# Designing a minibinder against an MmcQ/YjbR family DNA-binding protein

The target is a DNA-binding protein of the MmcQ/YjbR family, from Actinomycetes.

Target sequence: MTPEEVRDHALGKPGAHPDEPWEGDHVAKVVEKIFVFGLGGDSVGVKCGANRAEADEWLHQYPDDATVMAYTGRNGWNTLRIGGAIPDGEILEAIDTSYDLIVSKLPKSKRPS

Starting minibinder: RIDTRDFASKQDFVDYAAAHGMQPGPLDVIRGMSEDEFRNYEFDPDDLTSTSNLALAMAFEVVERNQ

This is the structural model for those sequences.
Amino acid sequence: MTPEEVRDHALGKPGAHPDEPWEGDHVAKVVEKIFVFGLGGDSVGVKCGANRAEADEWLHQYPDDATVMAYTGRNGWNTLRIGGAIPDGEILEAIDTSYDLIVSKLPKSKRPS
Amino acid sequence: RIDTRDFASKQDFVDYAAAHGMQPGPLDVIRGMSEDEFRNYEFDPDDLTSTSNLALAMAFEVVERNQ
């Protein structure tokens, strides 16, 4: 999958929209919350678990392509390389998991249907 | 935990973070805040998903490591 196809998947989630919080960094948001960092790049930052311990399974399975995301990693965020050892379907599932985790913390009145 | 109100000014906070290697992109988000926005910001250290909150979390990590 290309970075563009991965971006299109993320932006296809209900209520998802792009933003550029600072030059060169593109994110996908639902409501006001980021669920994907590095949108359109060769790697994506996604929440891979409710906590660091859950997200660490990715590092064990894909040690060359999954890393702890800088600054956000303690809250279960990883950087996942596109086009490496991680199957494309698992990249897309990681985005879906990140989206679902972020939406689950929104007030019920704000959640996309 | 460090609070935005623990600094005499936004510029003092920004200067300290910049001197200790904070990335310019997130730092520019903080630079773009007014002094009132900075001082009145309701920072949540456990919510690292909003843009302003993330930029502040990154800056606070730099500041805390170097104090």
């Amino acid at each position: 999958m290309t970075p563009e196809e991965v971006r299109d998947h993320a932006l296809g989630k209900p209520g998802a929209h792009p933003d550029e919080p600072w030059e060169g960094d593109h994110v996908a948001k639902v409501v006001e919350k980021i669920f994907v960092f590095g949108l359109g790049g060769d790697s994506v930052g996604v929440k891979c678990g409710a906590n660091r311990a859950e997200a660490d399974e990715w590092l064990h399975q894909y040690p060359d392509d999954a890393t702890v995301m800088a600054y956000t990693g303690r809250n279960g965020w990883n950087t996942l390389r596109i086009g490496g050892a991680i199957p494309d379907g698992e990249i897309l599932e990681a985005i879906d998991t990140s989206y679902d985790l972020i939406v689950s913390k929104l007030p019920k009145s704000k959640r996309p249907s | 935990r460090i609070d935005t109100r623990d600094f005499a000014s936004k510029q003092d906070f920004v200067d300290y973070a910049a001197a200790h290697g904070m990335q310019p992109g997130p730092l520019d988000v903080i630079r773009g805040m007014s002094e009132d926005e900075f001082r009145n910001y309701e920072f949540d250290p456990d919510d690292l998903t909003s843009t302003s909150n993330l930029a502040l979390a990154m800056a606070f990590e730099v500041v805390e490591r170097n104090q």

Every structure and every effect on binding here comes from computer prediction, and none is measured.

## Around the target's W22 and K29

We begin with two mutations in the binder, P26K and L54R, which together are expected to reduce affinity. In the starting design, P26 rests against the target's W22, and L54, in helix 4, lies against its W22 and F37. The model cannot place the variant reliably, so we have no new contacts to read. Plausibly, charged side chains make poor partners for these aromatic rings.

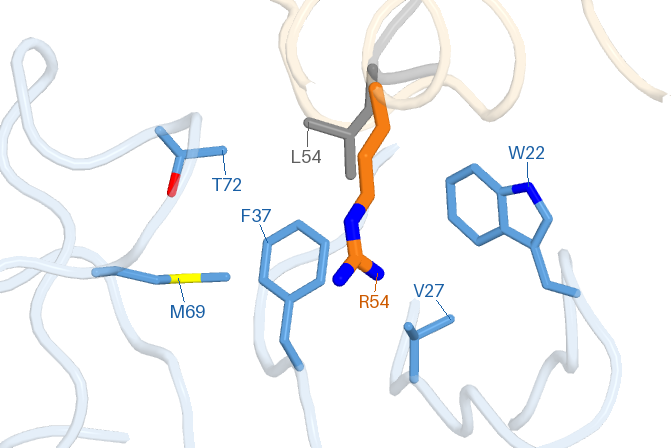
L54R is shown near the target's W22 and F37, with the old side chain in gray, the new one in orange and target residues in blue. Throughout, dashed lines are the polar contacts of just the one model drawn; some don't hold up in repeat predictions, and the text doesn't count them.

Now take S50T with T51D, a variant predicted to bind better. The binder's T51 touches the target's P21 and W22 and hydrogen-bonds to K29. D51 keeps P21, gives up W22 and forms a salt bridge with K29, though it sits near the target's negative D19. Position 50 only grazes the target either way. The salt bridge is the likely gain, but neither mutation is tested alone. Both carry forward into the best design so far.

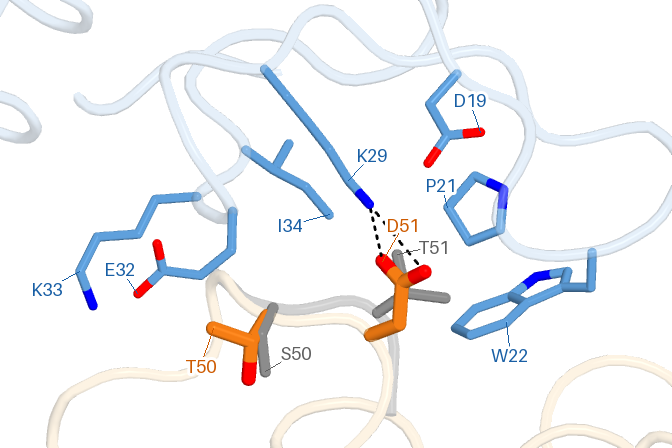
T51D and S50T appear with the target's D19, P21, K29 and E32.

With L54F and M58F, the design is far less likely to bind, by the model. The binder's L54 and M58 share the target's W22, with L54 also reaching F37 and M58 reaching Y71. Phenylalanine is hydrophobic too, yet no dependable complex emerges. Two rigid rings may simply not fit where the more adaptable aliphatic chains do.

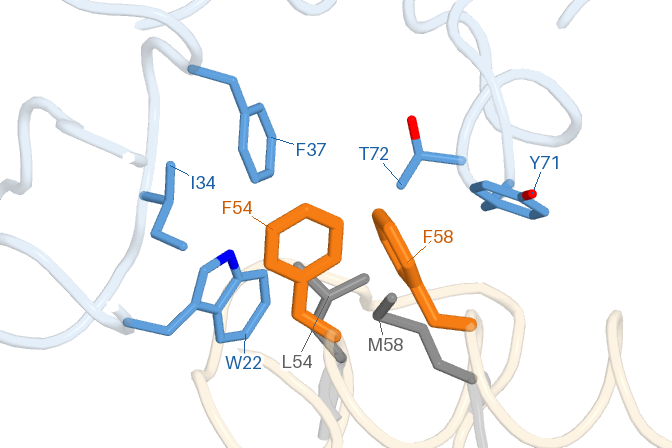
L54F and M58F are drawn beside the target's W22, F37 and Y71.

## The loop leading into helix 4

F43Y with P45N leaves predicted affinity about the same. The binder's F43 has no lasting contact, whereas Y43 lies against the target's R74 and shares a hydrogen bond with it involving the backbone. P45 brushes R74 and N75, and N45 brushes only R74. The binder's T49 and A55 also gain contacts, with the target's I34 and W22. More contacts, then, need not mean a better prediction, and we keep neither mutation.

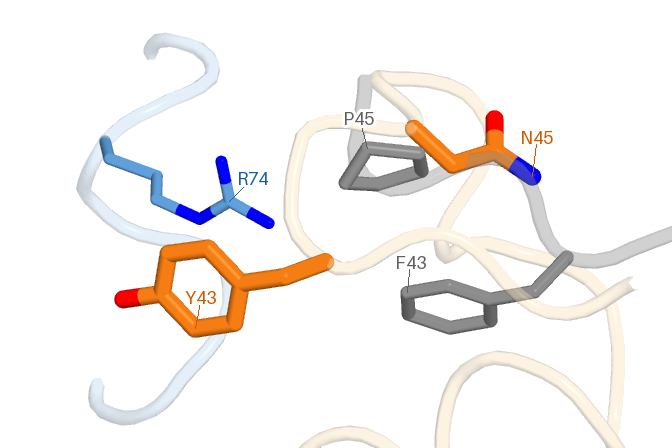
P45N and F43Y are shown with the target's R74.

Next come G25A and L48P, and the model expects weaker binding. In the binder's helix 2, A25 settles against the target's W22, which glycine hardly reaches, and A55 joins it there. P48 touches the target's T72 just as L48 does. These contacts don't explain the loss, though proline may constrain the loop unfavorably.

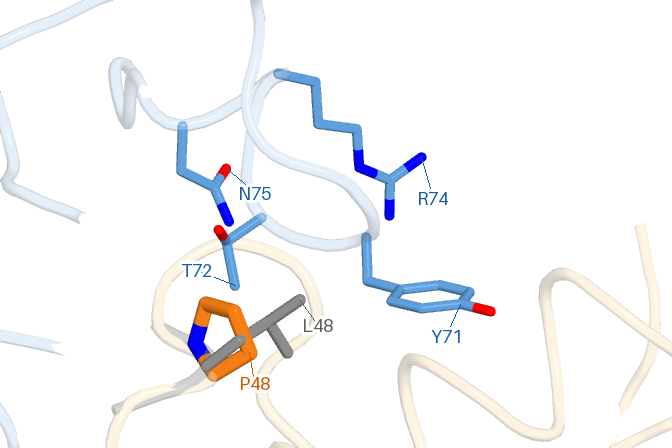
L48P appears with the target's Y71, T72, R74 and N75.

What about T49S with T50S? This pair is predicted to bind worse. The binder's T49 lies against the target's K33 and W77 and makes a backbone-to-backbone hydrogen bond with I34. S49 keeps that bond and touches K33 and I34, but loses W77, while position 50 stays marginal. Serine lacks threonine's methyl group, and the missing contact with tryptophan suggests that this small group matters at 49.

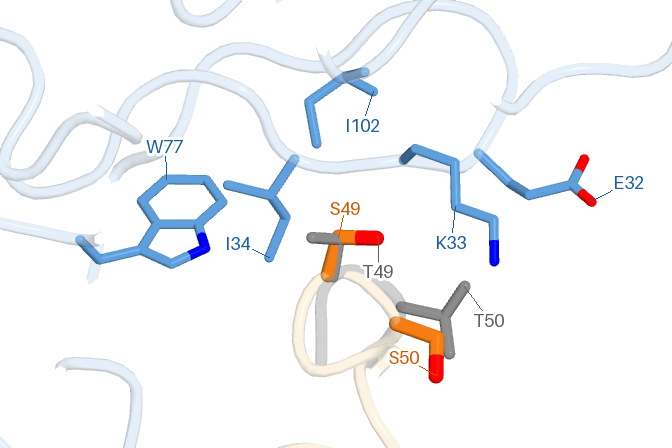
T49S and T50S are drawn with the target's E32, K33, I34 and W77.

## Helix 4 and its neighbors at the interface

D51N combined with M58F is expected to lower affinity, and the variant's position on the target is uncertain. Asparagine removes the charge that the binder's D51 pairs with the target's K29. Phenylalanine replaces the flexible methionine that spans the target's W22 and Y71. Either could be responsible.

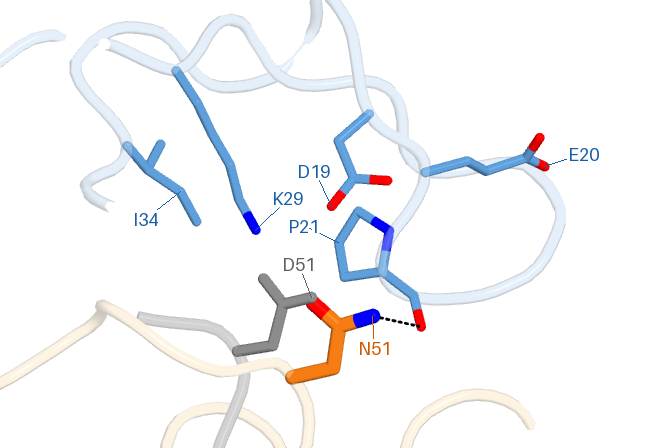
D51N is shown among the target's D19, P21 and K29.

The variant with P26Q and T50L is predicted to bind much worse. The binder gives up the proline that meets the target's W22, and takes on a larger, greasy side chain beside the target's charged E32 and K33. Both could be poor chemical matches, but without a trustworthy structure that remains an inference.

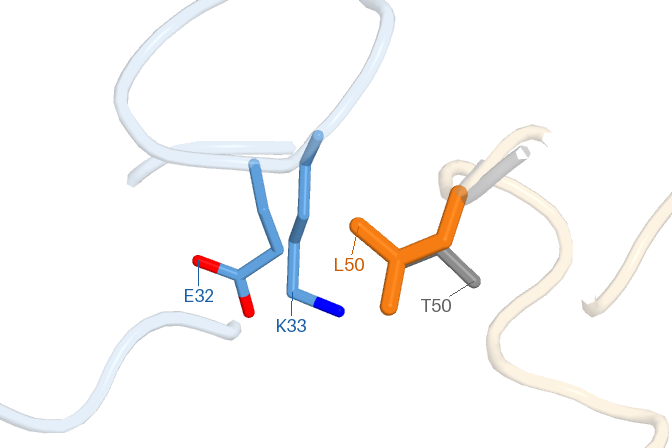
T50L is shown near the target's E32 and K33, with the variant laid onto the earlier design's pose.

Pairing D46E with L48F makes binding less likely, by the model. The binder's D46 only skims the target's N75 and K105, while L48 sits against T72. Both replacements keep the general chemistry and add size. The model finds no convincing placement, so perhaps this loop has little room to spare.

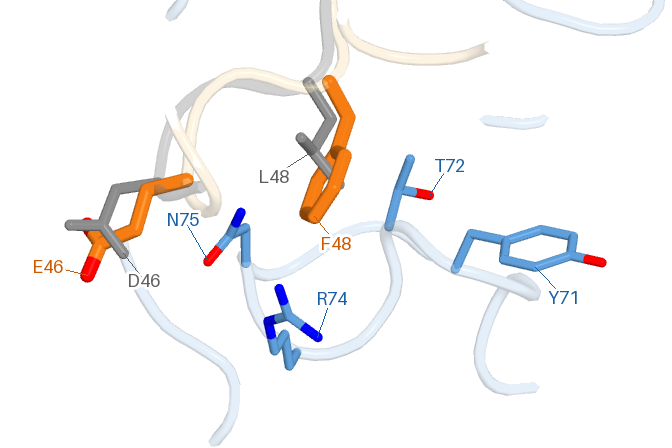
L48F and D46E appear with the target's T72, R74 and N75.

D46M with L54K is also expected to reduce affinity, again with no reliable complex. The binder loses an acid near the target's K105 and puts a positive charge where leucine meets the target's W22 and F37. As with arginine earlier, a charge at 54 probably suits this hydrophobic patch poorly.

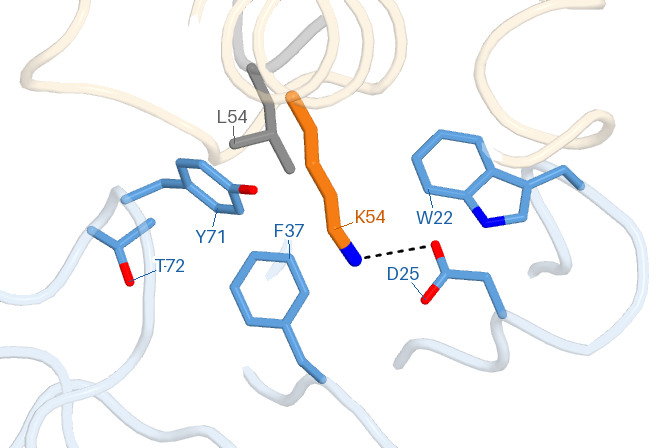
L54K is drawn near the target's W22, F37 and Y71.

Now consider Q23F and V29Y, for which the prediction is weaker binding. The binder's F23 reaches the target's Y71, where Q23 has no steady partner, and Y29 touches the target's W22 as V29 does. The binder's T49 and A55 also pick up the target's I102 and W22. The contacts offer no explanation for the decline.

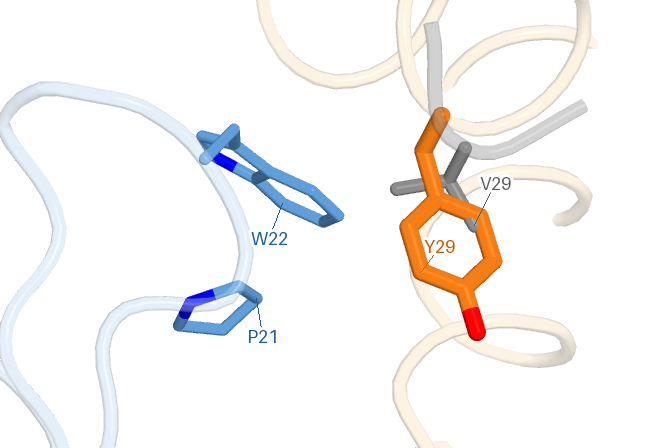
V29Y is shown beside the target's P21 and W22.

D51T with E61R is predicted to bind worse, and the model cannot settle on an arrangement. Restoring the binder's original threonine removes the salt bridge to the target's K29, while arginine reverses the charge of the residue lying against the target's Y71. The result fits a preference for aspartate at 51, although E61R could also account for it.

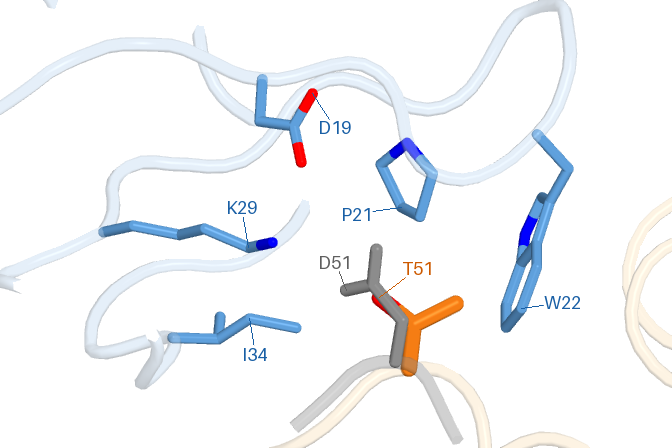
D51T appears with the target's D19, P21, W22 and K29.

For L54I with E61F, the expected drop in affinity is large. Isoleucine branches closer to the backbone than leucine, which may spoil the binder's fit against the target's W22 and F37. Phenylalanine puts a bulky ring where glutamate meets the target's Y71. With no credible pose, we cannot tell which matters more.

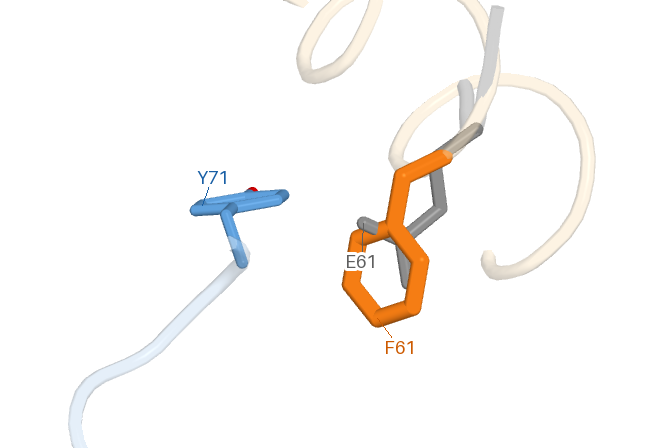
E61F is shown by the target's Y71, with the variant laid onto the earlier design's pose.

## From the target's R74 to its aromatic patch

F13L together with P45N is expected to enhance affinity greatly. Where the binder's P45 only brushes the target's R74 and N75, N45 now hydrogen-bonds to R74 and makes a backbone hydrogen bond with N75. The binder's T49 also gains the target's I34. Position 13, in helix 1, has no steady target contact before or after.

Remember that P45N alongside F43Y forms neither bond and leaves the prediction level. L13 may therefore help indirectly, by changing how the binder presents its loop, or Y43 may compete for R74 in that earlier variant. F13L and P45N both join the best design so far.

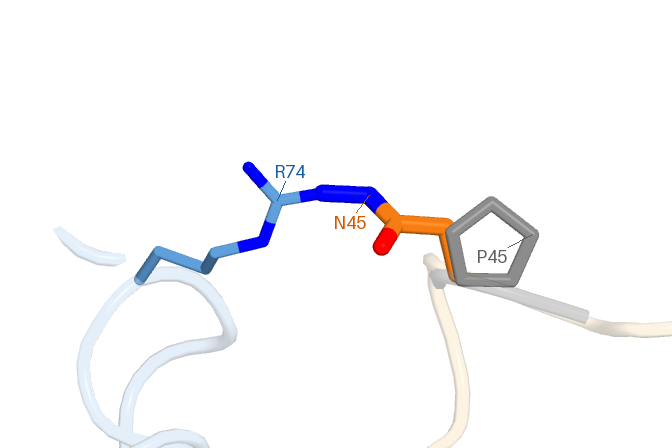
P45N is drawn with the target's R74.

With D51N and L54S, the model makes binding far less likely. The binder's N51 hydrogen-bonds to the target's D19 and K29, but the salt bridge is gone. The small, polar S54 keeps the target's F37 and loses W22. The binder's loop shifts its contacts too: T50 gains K33, but N45 loses its bond to R74, L48 loses T72 and T49 loses K33. Weakening helix 4's hold apparently unsettles the neighboring loop.

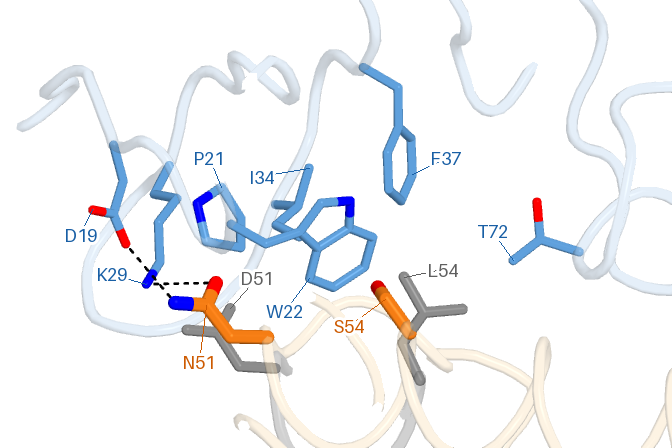
D51N and L54S appear with the target's D19, W22, K29 and F37.

F43Y with S52D is predicted to bind better. The binder's Y43 only grazes the target's R74 this time, and position 52 has no steady target contact as either serine or aspartate, so the contacts don't explain the gain. Aspartate near the start of a helix can stabilize it, which is one possibility. Both mutations are kept.

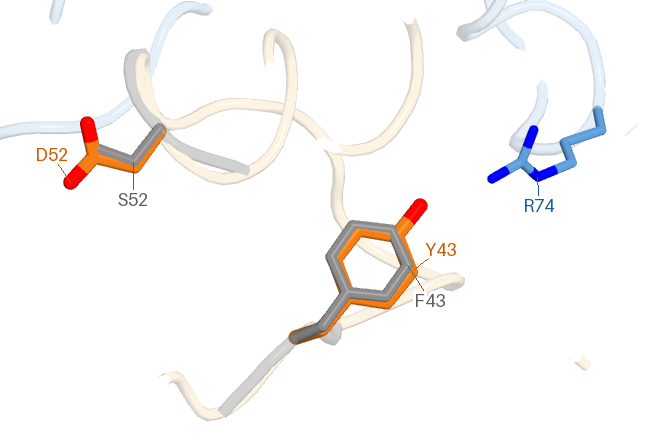
F43Y and S52D are shown with the target's R74.

## What this target wants from a binder

The best design overall carries F13L, F43Y, P45N, S50T, T51D and S52D. It is predicted to bind far better than the starting design, and the model is confident in its interface.

Final sequence: RIDTRDFASKQDLVDYAAAHGMQPGPLDVIRGMSEDEFRNYEYDNDDLTTDDNLALAMAFEVVERNQ

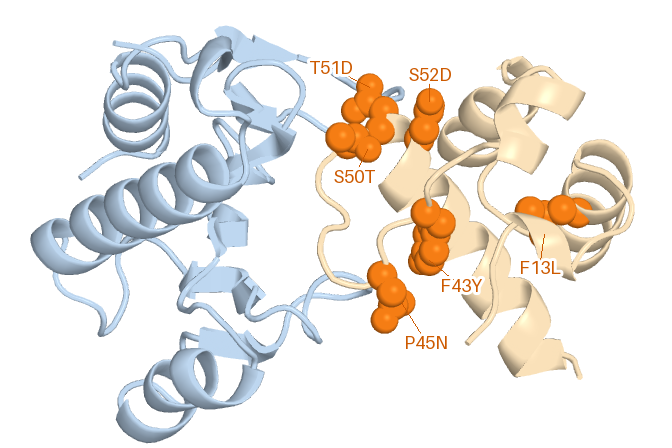
The whole final complex is shown with the target in pale blue, the binder in pale orange and the side chains that differ from the start as orange spheres.

The predictions favor moderately sized hydrophobic side chains against the target's aromatic patch. The binder's P26, V29, L54 and M58 gather around the target's W22, with L54 extending to F37, and M58 and E61 meeting Y71. Every variant that replaces L54 is predicted to bind worse, though each carries a second mutation.

Around that patch, the predictions favor specific polar partners. The binder's D51 pairs with the target's K29, D47 pairs with K33, and N45 hydrogen-bonds to R74. In the same loop as N45, L48 rests on the target's T72, and T49 offers a backbone bond to I34 and a side chain against W77. L13, Y43 and D52 belong to favored pairs, but their own contributions remain unresolved.

The changes to avoid, on these predictions, are a charged, smaller or differently shaped side chain at binder position 54, loss of the acid at 51, serine at 49, and extra bulk at 29, 48, 50, 58 or 61. Because mutations come in pairs, each warning is provisional, and an added contact is not by itself a sign of better predicted binding.